The target is a PadR family transcriptional regulator.

Target sequence: MEPLKRVTAPTLDLLSLLLESGGTAFGFDLMKRSGRPSGTVYPILERLEAQGWISSAWEENVTTQLHRRRVYTFTPEGAEAARELVTARS

Starting nanobody, numbered sequentially along the chain: EVQLVESGGGLVQPGGSLRLSCVGSGRTSGILFRGWYRQAPGQEPEFLARILVGGAITYADSVKGRFTISRDLAKSTVYLQMDYLKPEDTAVYYCNAAVLGEERLAWGQGTQVTVSS

Structure prediction before any mutation:
Amino acid sequence: MEPLKRVTAPTLDLLSLLLESGGTAFGFDLMKRSGRPSGTVYPILERLEAQGWISSAWEENVTTQLHRRRVYTFTPEGAEAARELVTARS
Amino acid sequence: EVQLVESGGGLVQPGGSLRLSCVGSGRTSGILFRGWYRQAPGQEPEFLARILVGGAITYADSVKGRFTISRDLAKSTVYLQMDYLKPEDTAVYYCNAAVLGEERLAWGQGTQVTVSS
Repeated sequence: MEPLKRVTAPTLDLLSLLLESGGTAFGFDLMKRSGRPSGTVYPILERLEAQGWISSAWEENVTTQLHRRRVYTFTPEGAEAARELVTARS
Repeated sequence: EVQLVESGGGLVQPGGSLRLSCVGSGRTSGILFRGWYRQAPGQEPEFLARILVGGAITYADSVKGRFTISRDLAKSTVYLQMDYLKPEDTAVYYCNAAVLGEERLAWGQGTQVTVSS
């Protein structure tokens, strides 16, 4: 996992929402609760995944093929780093 | 544990304004967000506003444009400015916080706001 060189306010907000959700959440819920547009939220989630803070997958066990949701989950290392970051910055 | 105490409630005429304060003490680090809810008798609690640790703010549609959340991080205090108050805004107002490592939200004891002639 790569540490973030600079933690922006939007990134801190998304990490905090994911922490509050128990380390896993749908991307739509993160976007809605962040109050920020998808054009801001999803690039941050993509970068966090590329850097090993989170992983993502499509929702499983859906009884319908329509509207599958993307689930984002902290890696163990990402969760620990996010907890430290929020503690230091809050 | 964080302790939250609301103040600033009271009786106000329709069209009036109030500013609520929510002071945090105890554990004030590791707070993920702070927010405001209200509950009128016999009703479910209603979300009003939330401010995330990074500063993003969300309002319920019912109060958007009339209520403003803000914070003073140095004082561990969150505010709710309420303008153009209506009788329908009568409720007990609660602040809360999501705290890292806690499954339940921390809640204050509430402050009564009554909007009446």

All structures and outcomes here come from computer prediction, and none has been confirmed by experiment.

The first candidate puts leucine in place of Gly54, a residue in the nanobody's CDR2 loop whose backbone forms a hydrogen bond with the target's Asp13. The replacement is predicted to destabilize the complex severely, and no reliable binding mode emerges. Glycine fits tight spaces and permits unusual backbone angles, and the loop may need either property to reach Asp13.

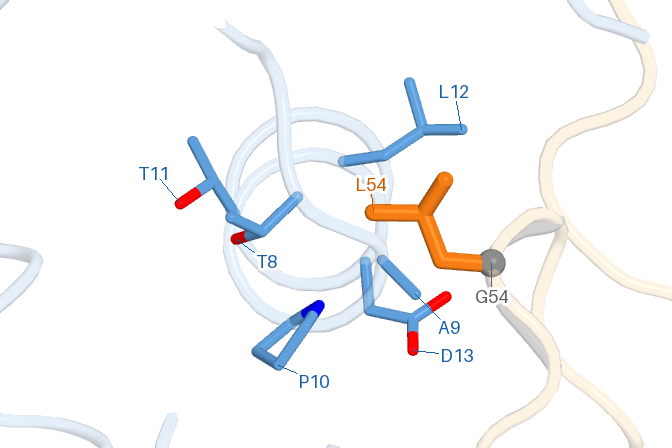
Leucine in place of Gly54, overlaid on the parent's pose near target Ala9, Leu12 and Asp13, with the old residue gray, the new one orange and the target blue. The close-ups each come from a single predicted structure, whose polar contacts are dashed; the text counts only contacts that most of the models share.

Next comes serine in place of Gly30 in CDR1, where the backbone makes a hydrogen bond to the target's Ser90. This candidate ranks far lower and cannot be placed on the target with confidence. Serine is a small addition, so the loop probably depends on glycine's conformational freedom.

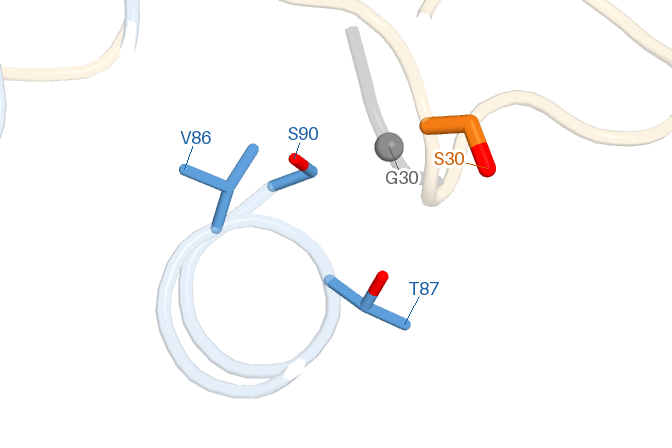
Serine in place of Gly30, with target Val86, Thr87 and Ser90.

Leu52, in CDR2, rests against the target's Asp13 and Leu17. With glutamine in its place, the predicted effect is strongly negative and the pose becomes uncertain. A polar amide is likely a poor partner for the hydrocarbon side chain of Leu17.

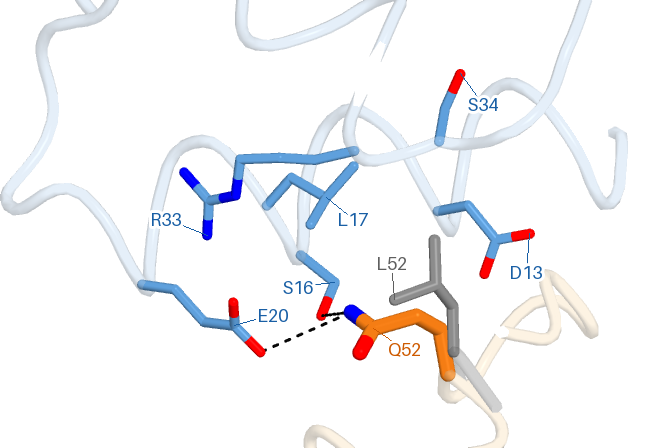
Glutamine in place of Leu52, with target Asp13, Ser16, Leu17 and Glu20.

Proline in place of Leu52 probes the same contact with Asp13 and Leu17. It underperforms badly in silico, again without a dependable pose. Proline is nonpolar, but its ring has little reach and constrains the backbone, which may distort the loop.

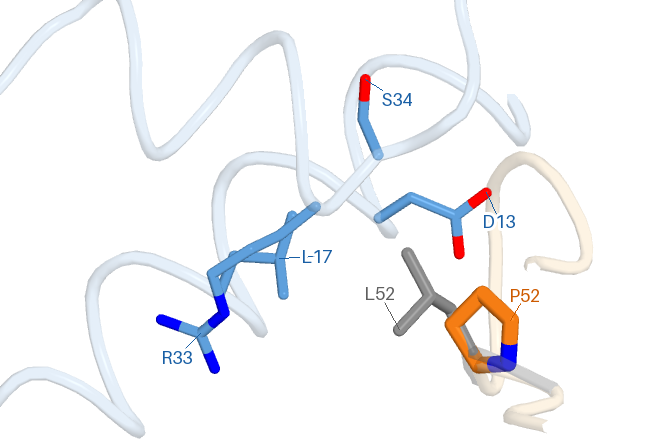
Proline in place of Leu52, overlaid on the parent's pose beside target Asp13 and Leu17.

In CDR1, Leu32 lies against the target's Ser16, Leu19, Glu20 and Val86. Phenylalanine in place of this leucine ranks much lower, leaving the arrangement of the complex unresolved. Both side chains are hydrophobic, so the likely difficulty is the size and flat shape of the ring.

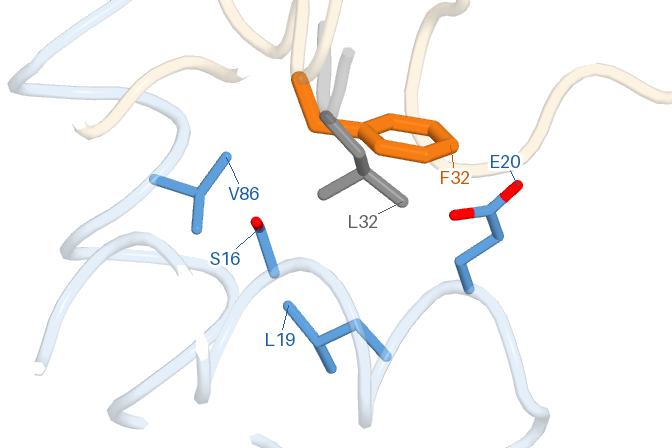
Phenylalanine in place of Leu32, among target Ser16, Leu19, Glu20 and Val86.

Turning to CDR3, a candidate has glycine in place of Leu100, which touches the target's Leu19 and Arg83. The complex is predicted to be greatly destabilized, and no trustworthy pose results. Removing the side chain presumably uncovers Leu19 and costs this loop a hydrophobic anchor.

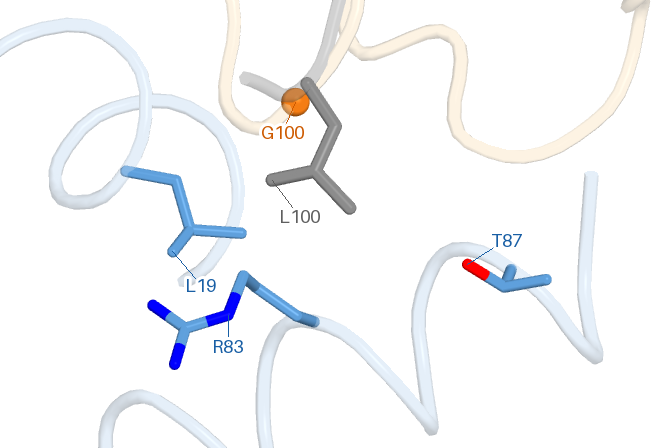
Glycine in place of Leu100, with target Leu19, Arg83 and Thr87.

Leucine in place of Gly30 revisits the backbone hydrogen bond to the target's Ser90. The predicted effect is strongly negative, with no convincing binding mode. A small polar residue and a larger nonpolar one fare alike here, suggesting that any side chain is hard to accommodate.

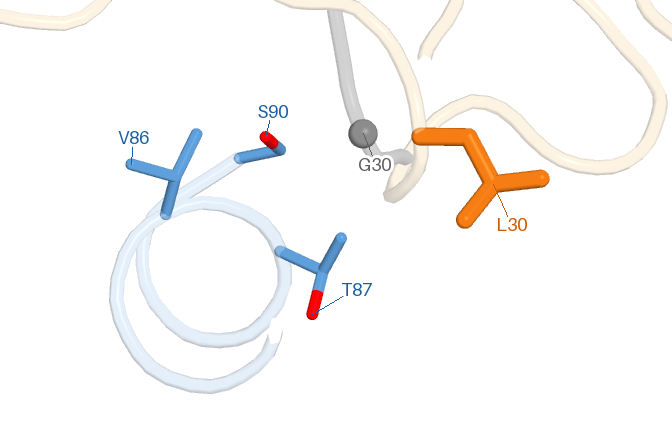
Leucine in place of Gly30, with target Val86, Thr87 and Ser90.

Valine in place of Leu52 shortens the side chain that meets the target's Asp13 and Leu17. The candidate ranks far below the parent sequence, and its position on the target is uncertain. Taken with glutamine and proline, this suggests that the site needs leucine's length and shape as well as its nonpolar character.

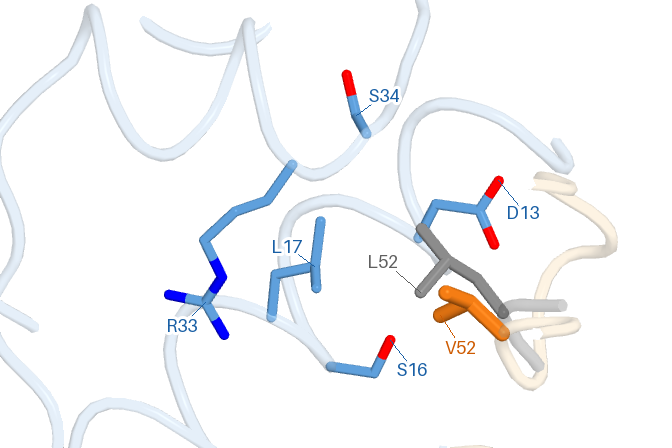
Valine in place of Leu52, with target Asp13, Ser16 and Leu17.

Tyrosine in place of Gly54 brings an aromatic ring to the backbone contact with the target's Asp13. It underperforms by a wide margin in silico and yields no reliable pose. As with leucine, the loop probably cannot take a side chain and keep its approach to the target helix.

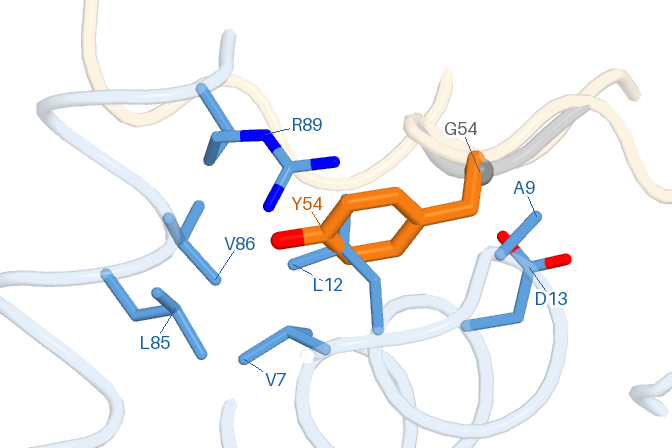
Tyrosine in place of Gly54, overlaid on the parent's pose near target Ala9, Leu12, Asp13 and Arg89.

Further along CDR2, Ala56 also bonds to the target's Asp13 through its backbone. Serine in place of this alanine is predicted to stabilize the complex. Ser56 keeps the backbone bond, sits against Asp13, and adds hydrogen bonds to Asp13 and the target's Arg36. The nanobody's Val53 also gains a backbone hydrogen bond to Asp13. A hydroxyl can both donate and accept hydrogen bonds with little added bulk, which plausibly suits this charged patch. The candidate becomes the parent sequence.

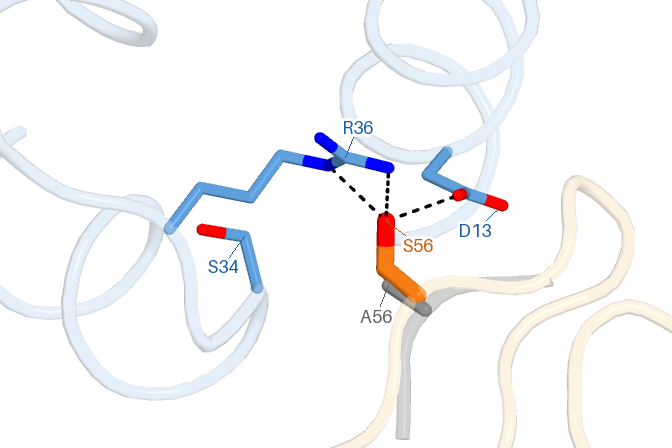
Serine in place of Ala56, with target Asp13, Ser34 and Arg36.

On that background, arginine in place of Gly54 sets a positive charge at the position whose backbone bonds to the target's Asp13. The candidate ranks far lower, with no credible pose. Any attraction to the aspartate seems unable to make up for the loss of glycine.

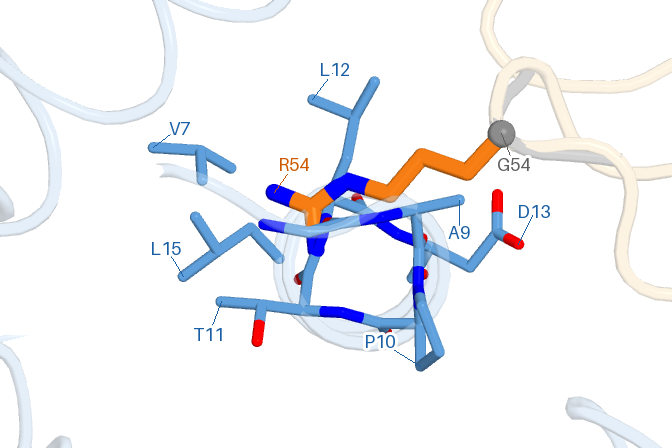
Arginine in place of Gly54, overlaid on the parent's pose near target Thr8, Ala9, Leu12 and Asp13.

Tyrosine in place of Gly54 is now paired with Ser56, starting from the same backbone bond to the target's Asp13. The predicted effect is again strongly negative and the binding mode unresolved. The nearby serine apparently does nothing to make room for the ring.

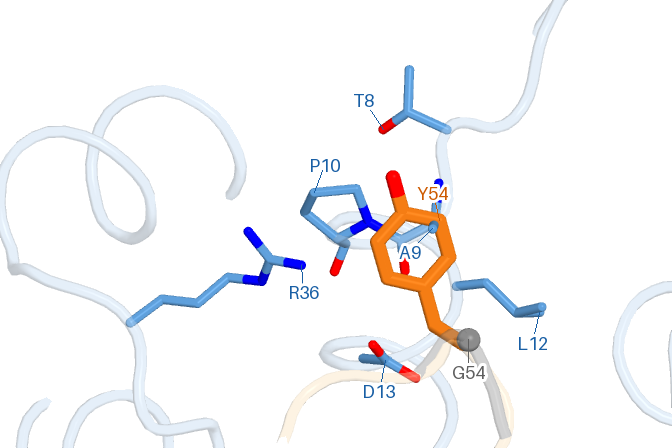
Tyrosine in place of Gly54, overlaid on the parent's pose near target Ala9, Asp13 and Arg36.

Glutamine in place of Leu100 changes the CDR3 side chain that meets the target's Leu19 and Arg83. This candidate ranks lower. Gln100 still touches Arg83 and forms a hydrogen bond with the target's Thr87, but the contact with Leu19 is gone. The new bond probably does not repay the lost hydrophobic packing. Glycine's larger penalty fits this reading, since it offers no side chain at all.

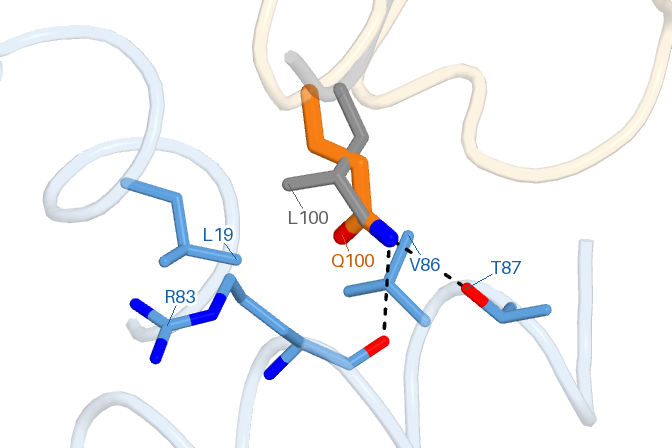
Glutamine in place of Leu100, with target Leu19, Arg83, Val86 and Thr87.

Val53 in CDR2 contacts the target's Leu12 and Ser90, and its backbone bonds to Asp13. A candidate with leucine in place of Val53 outperforms the parent sequence in silico. Leu53 keeps the contacts with Leu12 and Ser90 and also reaches the target's Val86. Its backbone bond to Asp13 disappears, as do the packing of Ser56 against Asp13 and a hydrogen bond from the nanobody's Thr58 to the backbone of target Arg33. Fuller coverage of the hydrophobic surface formed by Leu12 and Val86 likely outweighs these losses. Leu53 joins Ser56 in the parent sequence.

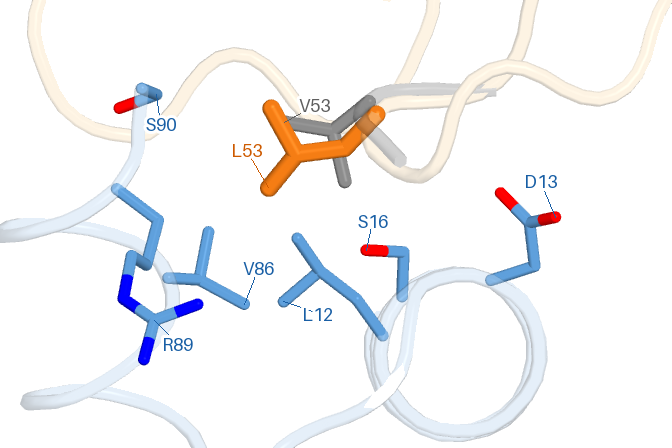
Leucine in place of Val53, with target Leu12, Asp13, Val86 and Ser90.

Phenylalanine in place of Leu32 returns on this updated parent, where the leucine touches the target's Ser16, Leu19, Glu20 and Val86. The replacement is predicted to destabilize the complex greatly. This time the contacts can be read: the ring meets Ser16 and Glu20 but loses Leu19 and Val86. Elsewhere, the nanobody's Arg50 bonds to the backbone of target Arg33, Leu53 reaches target Arg89, and the Gly54 backbone bonds to target Arg36. These gains do not compensate, probably because the ring fits poorly into the hydrophobic space and shifts the surrounding interface.

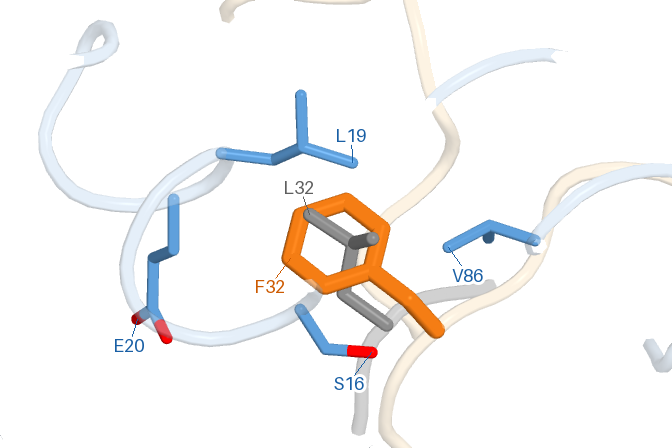
Phenylalanine in place of Leu32, with target Ser16, Leu19, Glu20 and Val86.

Another candidate has histidine in place of Gly54, at the backbone hydrogen bond to the target's Asp13. It ranks much lower and cannot be positioned reliably. A smaller, polar ring seems no easier to accommodate than tyrosine.

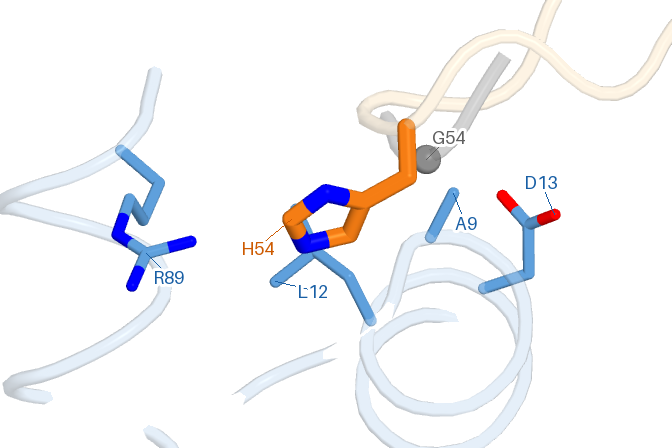
Histidine in place of Gly54, overlaid on the parent's pose near target Ala9, Leu12, Asp13 and Arg89.

Tyrosine in place of Gly54 is also combined with both Leu53 and Ser56, in a parent where the glycine still bonds to the target's Asp13. It underperforms heavily in silico, with no dependable pose. Nonpolar, charged and aromatic replacements all behave alike, which points to a need for glycine's small size or backbone geometry.

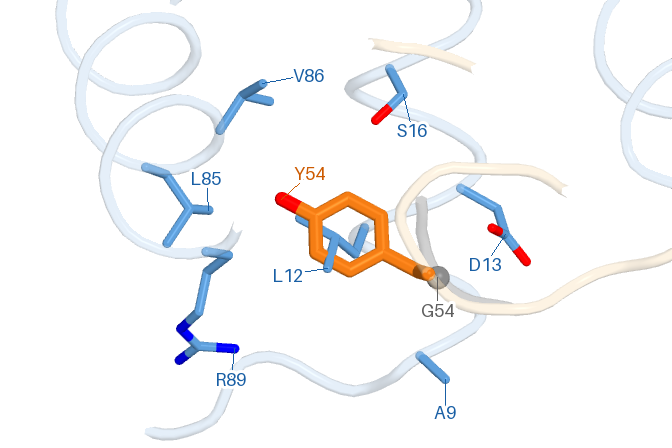
Tyrosine in place of Gly54, overlaid on the parent's pose near target Leu12, Asp13, Val86 and Arg89.

Phe33 in CDR1 lies against the target's Glu20. With asparagine in place of Phe33, the predicted effect is strongly positive. Asn33 forms hydrogen bonds with the target's Ser16 and Glu20, the nanobody's Arg50 gains a salt bridge to Glu20, and Leu53 now touches Ser16. The backbone bond to target Ser90 passes from Gly30 to Ser29, while Leu32 loses contact with Ser16 and Leu19. The likely explanation is that the ring covered a charged carboxylate without offering it a hydrogen bond, whereas the smaller amide supplies one and leaves room for Arg50. This replacement is kept.

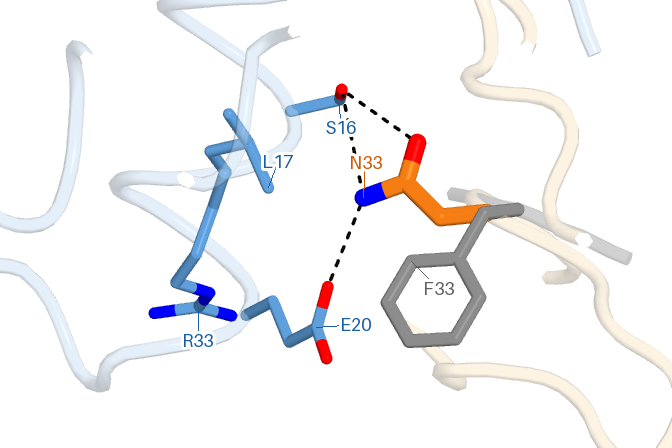
Asparagine in place of Phe33, with target Ser16, Leu17, Glu20 and Arg33.

The best design overall thus carries Asn33, Leu53 and Ser56. It ranks far higher than the starting nanobody, and its interface is predicted with confidence.

Final sequence: EVQLVESGGGLVQPGGSLRLSCVGSGRTSGILNRGWYRQAPGQEPEFLARILLGGSITYADSVKGRFTISRDLAKSTVYLQMDYLKPEDTAVYYCNAAVLGEERLAWGQGTQVTVSS

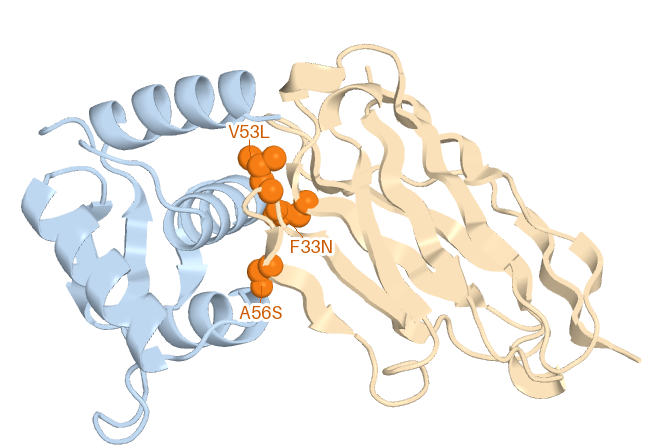
The whole final complex, with the target pale blue, the nanobody pale orange and the side chains that differ from the start as orange spheres.

On this target, the predictions favor leucines against the nonpolar parts of the helices. In the final model, the nanobody's Leu32 meets target Val86, Leu52 meets Asp13, Leu17 and Ser34, Leu53 meets Leu12, Ser16, Val86 and Ser90, and Leu100 meets Leu19, Arg83 and Val86.

Where the target is charged, the predictions favor compact polar partners. Asn33 bonds to target Ser16 and Glu20, supported by the salt bridge from Arg50, although that arginine remains close to the like charge of target Arg33. Ser56 ends up bonded to the backbone of target Ser34 and resting against Arg36, so its exact partners depend on the surrounding sequence. Backbone contacts complete the interface, with Gly54 and Gly55 bonding to target Asp13 and Ser29 to target Ser90.

The predictions argue for keeping glycine at nanobody positions 30 and 54. They also argue against phenylalanine at 32 or 33, valine at 53, and shorter or polar residues at 52 and 100.